# Fitting a two-helix minibinder to a sigma-70 region 4 protein

A phenylalanine sits in a loop at one end of a long, mostly helical site that mixes hydrophobic side chains with glutamates. The site belongs to our target, an RNA polymerase sigma-70 region 4 domain-containing protein from Clostridium perfringens.

Target sequence: MTKEQKEKIKKLLSNYKTMKVQIECIDYEIELLKEHIEFLKEFRDSDNYIIESNKEIEHKRAIRKRLEECINSIDNALNEMSDTERKIVELRYLEGEKHTWKEIGNVIGYSEIYCRKGLFDKCLKILYENIKIYNKQVDKIHI

Starting binder, 84 residues: EEVKELKKEFREKLKEAKEELRDIFDLFRKEKNRVKKNGGGGNDKDDKDRAEKAIERSDKKIRTAQEFIRKFGSEFRRRFRRKE

A model of the two together, with the target as the first chain:
């Protein structure tokens, strides 16, 4: 793995929870647009508004799909990890506070260096293999 | 823990926004009923003008609600990113 690929995966992990919130926001926008379309159907000269709203819904569905696929790929990678490896990722990237490698080592019972370079590099490999079909698309995920 | 509190705050604000959106949808229903009732009146030009204004008014409200939702999403993302 290149340094650039590792940094993209780290960025993706840092955005894991915000991607879930973004999907919730998208779902509310889609609900709003669908109800507006039902209102507009009662008017003869509303076709342009309906067409534009449907286009926006499809655009938001595409964004939602990419976010959901990314979240699922991270979840699949986490399920392939050992309990120790998963705990490292959770403590470092997925919880609200980013724990230091020293703190992580204390929690899981390994040295700071082994957590950061031994175990976490293995985590990055598992993540890379699960999202490698999105390697070209990691830059395309707008969060 | 701070991300947990921000997530709770966001969900509470989103619930409030959803209730406001429901009120907007009720207004859409009321405007739809008013246009239908008046559309049978007899002045086609006034009925057409009234329908156009209802459509434009509803479109503006939809855009305002969308901006509200996107502002919440952006604010959460900025706060979360600064803490990492």
């Amino acid at each position: 793995m290149t340094k650039e690929q590792k940094e993209k995966i780290k960025k993706l992990l840092s955005n894991y929870k915000t991607m879930k919130v973004q999907i919730e926001c998208i779902d509310y926008e889609i609900e709003l647009l669908k109800e507006h379309i039902e209102f507009l159907k009662e008017f003869r000269d509303s076709d342009n508004y309906i067409i534009e709203s449907n286009k926006e819904i499809e655009h938001k569905r595409a964004i939602r799909k990419r976010l959901e696929e990314c979240i699922n790929s991270i979840d699949n990678a986490l399920n392939e990890m050992s309990d120790t490896e998963r705990k490292i990722v959770e403590l470092r990237y997925l919880e609200g506070e980013k724990h230091t490698w020293k703190e992580i080592g204390n929690v899981i019972g390994y040295s700071e260096i082994y957590c950061r370079k031994g175990l976490f590099d293995k985590c990055l490999k598992i993540l890379y293999e699960n999202i490698k079909i999105y390697n070209k698309q990691v830059d395309k995920i707008h969060i | 823990e701070e991300v947990k509190e921000l997530k709770k705050e966001f969900r509470e604000k989103l619930k409030e926004a959803k209730e406001e959106l429901r009120d907007i949808f009720d207004l859409f229903r009321k405007e739809k009923n008013r246009v239908k009732k008046n559309g049978g009146g007899g002045n086609d030009k006034d009925d057409k003008d009234r329908a156009e204004k209802a459509i434009e008014r509803s479109d503006k409200k939809i855009r305002t609600a969308q901006e509200f939702i996107r502002k919440f999403g952006s604010e959460f993302r900025r706060r979360f990113r600064r803490k990492e």

All structures and binding outcomes here are computed predictions, and none comes from an experiment. Each candidate mutates the best binder so far, called the reference, and is compared with it.

## The edge near target Lys17

Problem: What does p.Val3Glu/p.Arg82Ala do to the starting binder?

Solution: It is predicted to boost binding, and becomes the reference. In the binder's first helix, Val3 rests on target Gly96, whereas Glu3 forms a salt bridge with target Lys17. In the second helix, Arg82 has no lasting partner, but Ala82 meets target Ser14 and Tyr93, with a backbone hydrogen bond to the serine. Either change could be responsible.

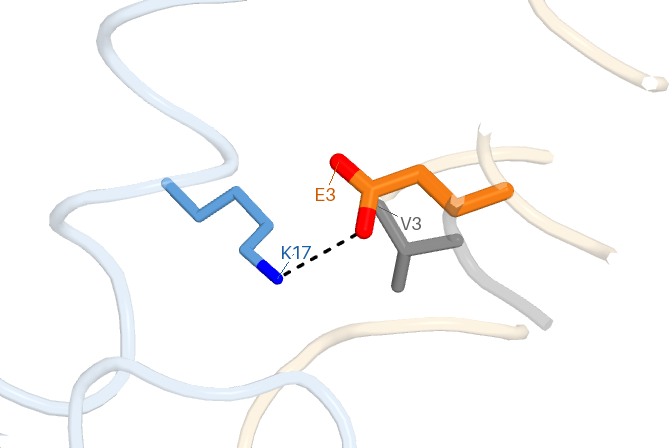
The p.Val3Glu mutation beside target Lys17, with the old binder overlaid on the new pose; in close-ups the old side chain is gray, the new one orange and the target blue. Each close-up shows one of several predicted models, with close polar atoms joined by dashes; the text follows the consensus of the predictions, so the two can differ.

## The stretch from target Cys25 to Phe43

Problem: How does p.Phe28Leu/p.Ile69Met fare?

Solution: The predicted effect is strongly negative. Binder Phe28 lies against target Phe39 and Phe43, while the smaller leucine trades Phe43 for His36. Binder Met69 keeps isoleucine's partners, target Cys25, Tyr28 and Glu29. These modest shifts do not explain so large a drop.

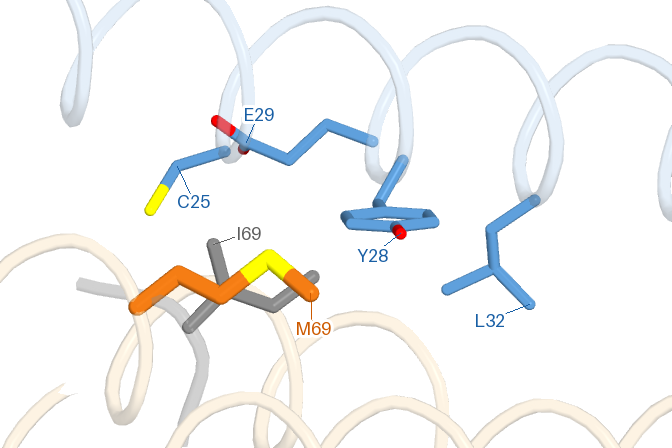
The p.Ile69Met mutation with target Cys25, Tyr28, Glu29 and Leu32.

Problem: What follows from p.Phe25Leu/p.Gly73His?

Solution: The pair is predicted to boost binding and is carried forward. Binder Leu25 keeps the old ring's contact with target Phe39 and adds Glu42. On the second helix, Gly73 only grazes target Cys25, but histidine reaches both Cys25 and Gln22, plausibly filling empty space. Their separate contributions are unknown.

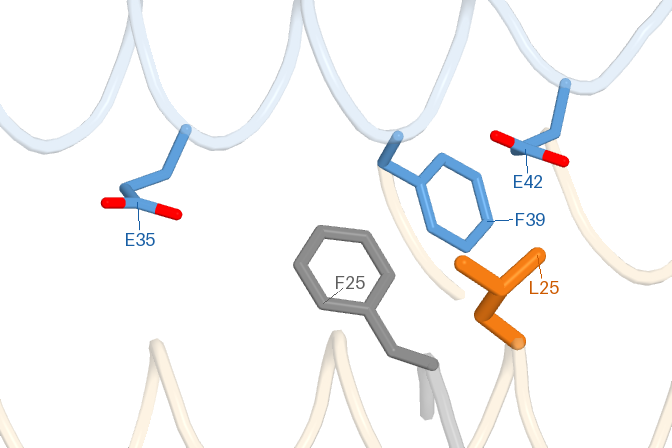
The p.Phe25Leu mutation with target Glu35, Phe39 and Glu42.

Problem: What is the effect of p.Ala51Leu/p.Arg81Lys/p.Glu84Asn?

Solution: It is predicted to diminish binding sharply. Binder Leu51 touches target Phe43 as alanine does, though its bulk may crowd the ring. Binder Lys81 preserves arginine's hydrogen bond to target Asn15, while Asn84, at the tail, loses glutamate's bond to target Ser14. Several first-helix contacts also disappear.

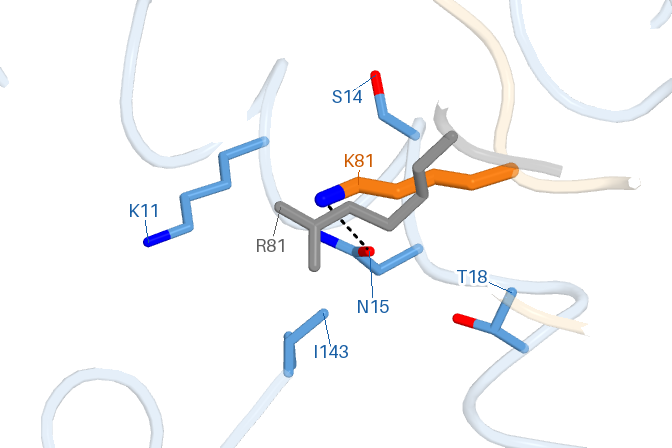
The p.Arg81Lys mutation with target Lys11, Ser14, Asn15, Thr18 and Ile143.

Problem: What happens with p.Ile55Asp/p.Phe80Asp?

Solution: The predicted effect is negative. Binder Ile55 nestles among target Leu40, Phe43 and Tyr49; aspartate retains only Leu40. Binder Phe80 covers target Lys17, Thr18 and Gly96, and its replacement offers just a hydrogen bond to Thr18. Placing a charge in the hydrophobic cluster around position 55 is probably costly.

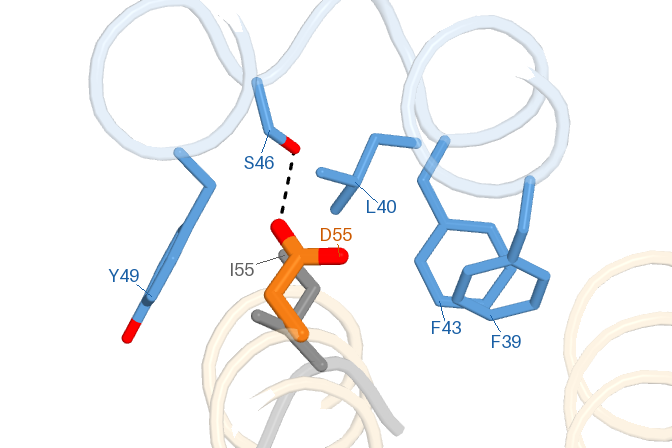
The p.Ile55Asp mutation with target Phe39, Leu40, Phe43, Ser46 and Tyr49.

## The surface around target Tyr28 and Glu35

Problem: How does the binder respond to p.Phe10Met/p.Leu21Gln/p.Gln66Ser?

Solution: Predicted binding is greatly diminished. In the first helix, Phe10 leans on target Tyr28 and Leu21 on target Glu35 and His36; neither replacement finds a stable partner. In the second, serine falls short of Gln66's hydrogen bonds to target Glu29 and Glu56. Three positions loosen together, so none can be singled out.

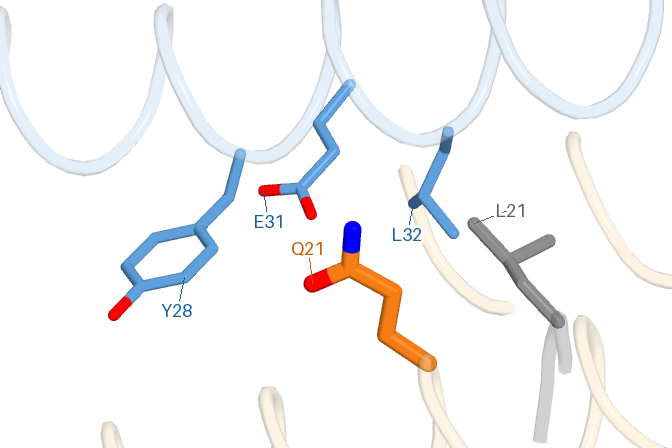
The p.Leu21Gln mutation with target Tyr28, Glu31 and Leu32, the old binder overlaid on the new pose.

Problem: What does p.Phe10Tyr/p.Leu25Gln bring?

Solution: It is predicted to diminish binding. With an added hydroxyl, the binder's ring at position 10 moves from target Tyr28 to Cys25. Binder Gln25 still meets target Phe39 but loses Glu42. Both mutations add polarity where hydrophobic packing may be preferred.

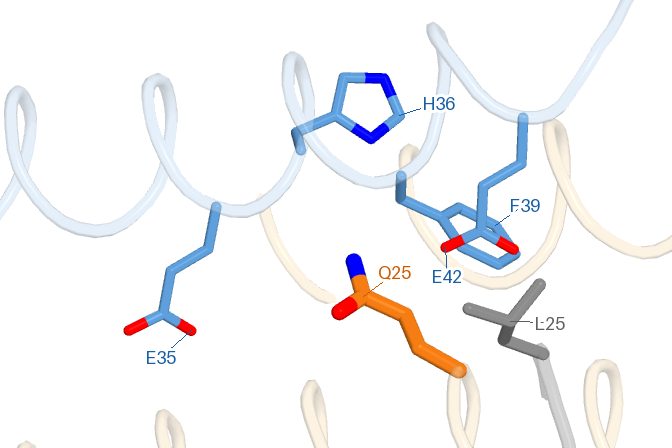
The p.Leu25Gln mutation with target Glu35, His36, Phe39 and Glu42.

Problem: How does p.Lys18Tyr/p.Ile55Met compare with the reference?

Solution: Its predicted effect is heavily negative. Binder Tyr18 keeps lysine's contact with target Glu35 and adds Leu32. Binder Met55 adds target Ser46 to isoleucine's three partners. However, binder Leu21 leaves target His36, and binder Arg29 loses its salt bridge to target Glu42. The new shapes may disturb how the helices sit, and tyrosine lacks a positive charge for this acidic patch.

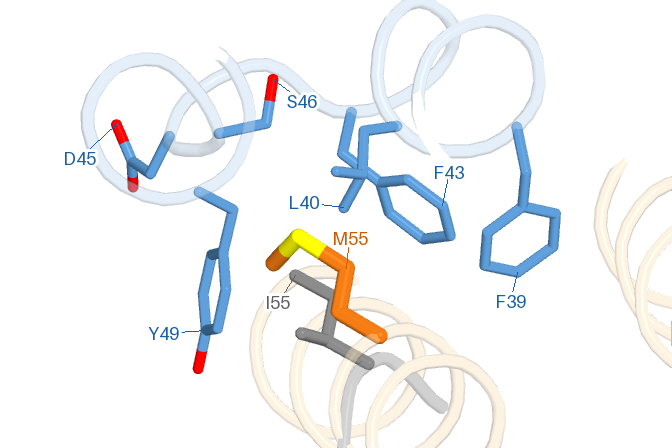
The p.Ile55Met mutation with target Phe39, Leu40, Phe43, Asp45, Ser46 and Tyr49.

## Target Leu32 and the patch from Lys17 to Val21

Problem: What comes of p.Leu14Ala/p.Phe80Ile?

Solution: The pair is predicted to diminish binding severely. Binder Ala14 cannot reach target Leu32 as leucine does. Binder Ile80 gives up the ring's packing against target Lys17, Thr18 and Gly96, merely brushing Ser14 and Thr18. Both remove hydrophobic surface, and this candidate alone cannot show which matters more.

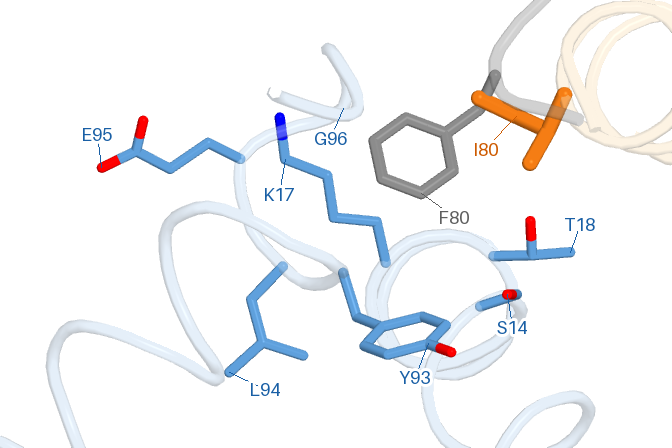
The p.Phe80Ile mutation with target Ser14, Lys17, Thr18 and Tyr93 through Gly96.

Problem: What is predicted for p.Lys18Asn/p.Phe76Ile?

Solution: The effect on predicted binding is negative. Binder Asn18 still touches target Glu35 but has no charge to complement it. On the second helix, Phe76 spans target Lys17, Thr18 and Val21, whereas isoleucine reaches only Val21. The lost charge, the altered packing or both may contribute.

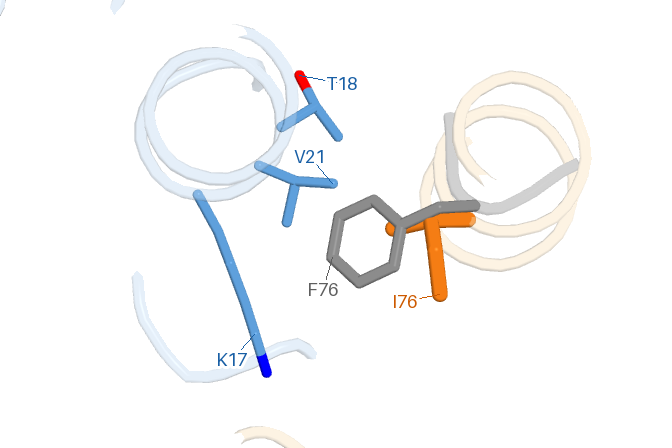
The p.Phe76Ile mutation with target Lys17, Thr18 and Val21.

Problem: Where does p.Gln66Leu/p.Phe76Thr/p.Phe80Ile lead?

Solution: The predicted effect is positive, making this the new reference. Binder Leu66 exchanges hydrogen bonds to target Glu29 and Glu56 for packing against Glu29 and Leu32. Binder Thr76 retains only target Val21, and Ile80 only target Lys17. Hydrophobic cover for Leu32 may outweigh those losses, although no mutation is isolated. Both rings are dispensable here, which casts suspicion on the earlier mutations at binder positions 14 and 18.

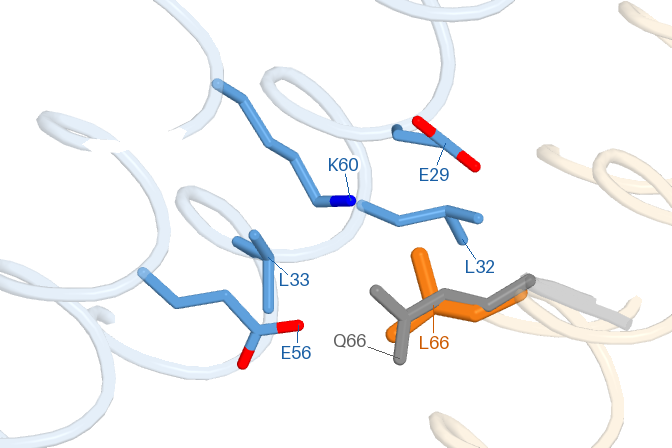
The p.Gln66Leu mutation with target Glu29, Leu32, Leu33, Glu56 and Lys60.

## The loop at target Phe43

Problem: What does p.Glu1Met/p.Ala51Leu/p.Glu52Gln do?

Solution: It is predicted to diminish binding substantially. Binder position 1 stays free of the target, and Gln52 gains only a faint touch on target Tyr49. Binder Leu51 again replaces alanine against target Phe43, while binder Leu21 loses target His36 and Phe39. Two large setbacks now share Leu51, suggesting that this spot has little room.

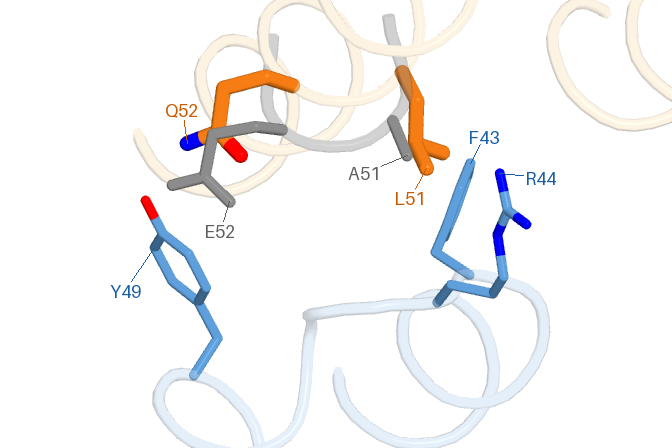
The p.Ala51Leu/p.Glu52Gln mutations with target Phe43, Arg44 and Tyr49.

Problem: What results from p.Lys18Asn/p.Ala54Ile/p.Ile69Met?

Solution: The predicted effect is deeply negative, and the binder cannot be placed reliably. In the reference, binder Lys18 forms salt bridges with target Glu31 and Glu35, Ala54 sits against target Phe43, and Ile69 meets target Cys25, Tyr28 and Glu29. Lost charge and crowding at Phe43 are plausible causes, but there are no trustworthy new contacts to check.

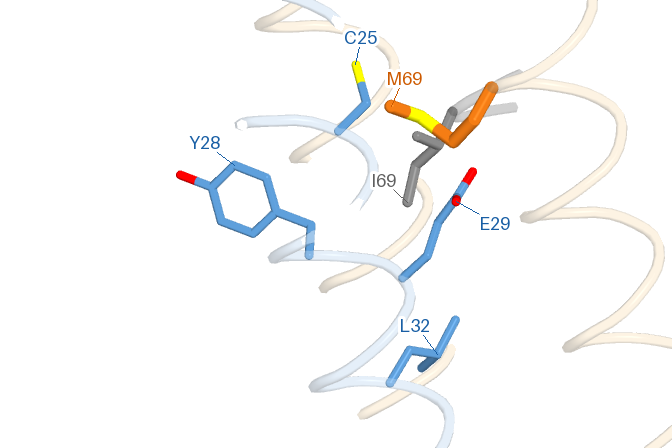
The p.Ile69Met mutation with target Cys25, Tyr28, Glu29 and Leu32.

## The central target helix

Problem: How does p.Lys18Arg/p.Leu21Ile/p.Ile80His perform?

Solution: Predicted binding is much diminished. Binder Arg18 keeps the salt bridge to target Glu31 but leaves Glu35 for Tyr28. Binder Leu21 contacts target Glu35, His36 and Phe39, whereas isoleucine only skims Leu32. Binder His80 swaps packing on target Lys17 for a hydrogen bond to the backbone of Ser14. Preserving charge or hydrophobicity may be insufficient when shape changes.

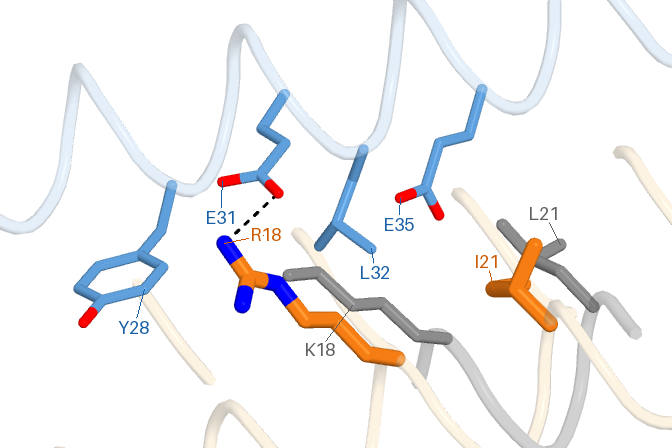
The p.Lys18Arg/p.Leu21Ile mutations with target Tyr28, Glu31, Leu32 and Glu35, the old binder overlaid on the new pose.

Problem: What is the outcome of p.Ile69Met/p.Arg70Gln?

Solution: The predicted effect is about neutral, so the reference stands. Binder Met69 keeps target Glu29 and trades Cys25 and Tyr28 for Leu32. Binder Gln70, like the arginine, hardly engages the target. Methionine is tolerated here, so it need not be the cause of the earlier setbacks that include it.

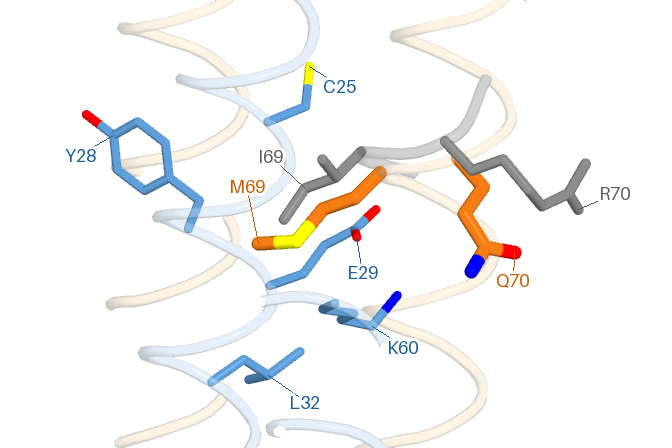
The p.Ile69Met/p.Arg70Gln mutations with target Cys25, Tyr28, Glu29, Leu32 and Lys60.

Problem: What about p.Leu21Phe/p.Phe28Leu/p.Arg81Lys?

Solution: Predicted binding is essentially unchanged, and the mutations are not kept. Binder Phe21 holds target His36 and gains Leu32 while releasing Glu35 and Phe39. Binder position 28 shifts from target Phe43 to Phe39, and Lys81 maintains the hydrogen bond to target Asn15. The two hydrophobic swaps may compensate for each other.

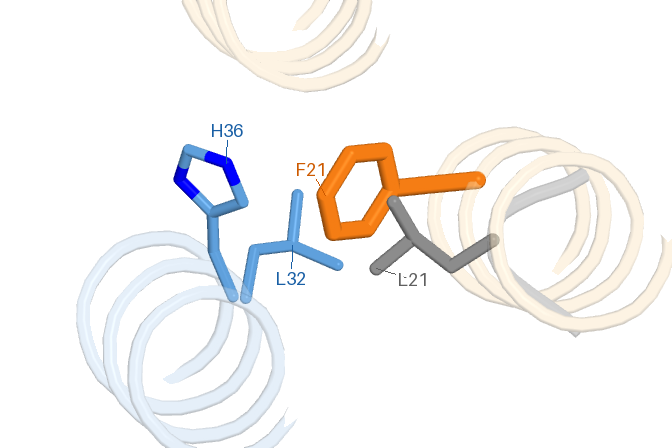
The p.Leu21Phe mutation with target Leu32 and His36, the old binder overlaid on the new pose.

## What this target wants

The best design carries p.Val3Glu/p.Phe25Leu/p.Gln66Leu/p.Gly73His/p.Phe76Thr/p.Phe80Ile/p.Arg82Ala. It is predicted to bind far better than the starting binder, with a confidently modelled interface.

Final sequence: EEEKELKKEFREKLKEAKEELRDILDLFRKEKNRVKKNGGGGNDKDDKDRAEKAIERSDKKIRTALEFIRKFHSETRRRIRAKE

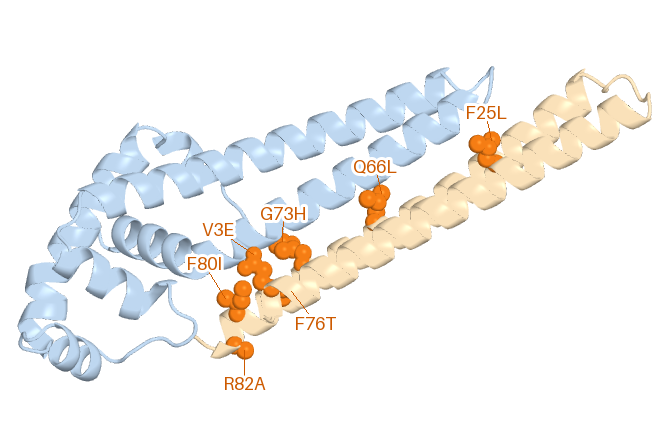
The final complex, with the target pale blue, the binder pale orange and side chains that differ from the start as orange spheres.

The predictions favor a continuous hydrophobic strip across both binder helices. Binder Phe10 and Ile69 cover target Cys25 and Tyr28, with His73 alongside, while Leu14 and Leu66 cover target Leu32. Binder Leu21 and Leu25 meet target Phe39, and Ile55 fits among target Leu40, Phe43 and Tyr49. Beside target Phe43, small alanines at binder positions 51 and 54 appear to suit best.

The predictions also favor positive charges facing the target's glutamates, notably binder Lys18 opposite Glu31 and Glu35; every candidate that replaces this lysine fares worse. Binder positions 76 and 80 can manage without aromatic rings.

Because mutations always come in groups, these preferences remain inferences. They argue against extra bulk at binder positions 51 and 54, shortening Leu14, isoleucine at 21, and polar replacements at 21, 25 or 55.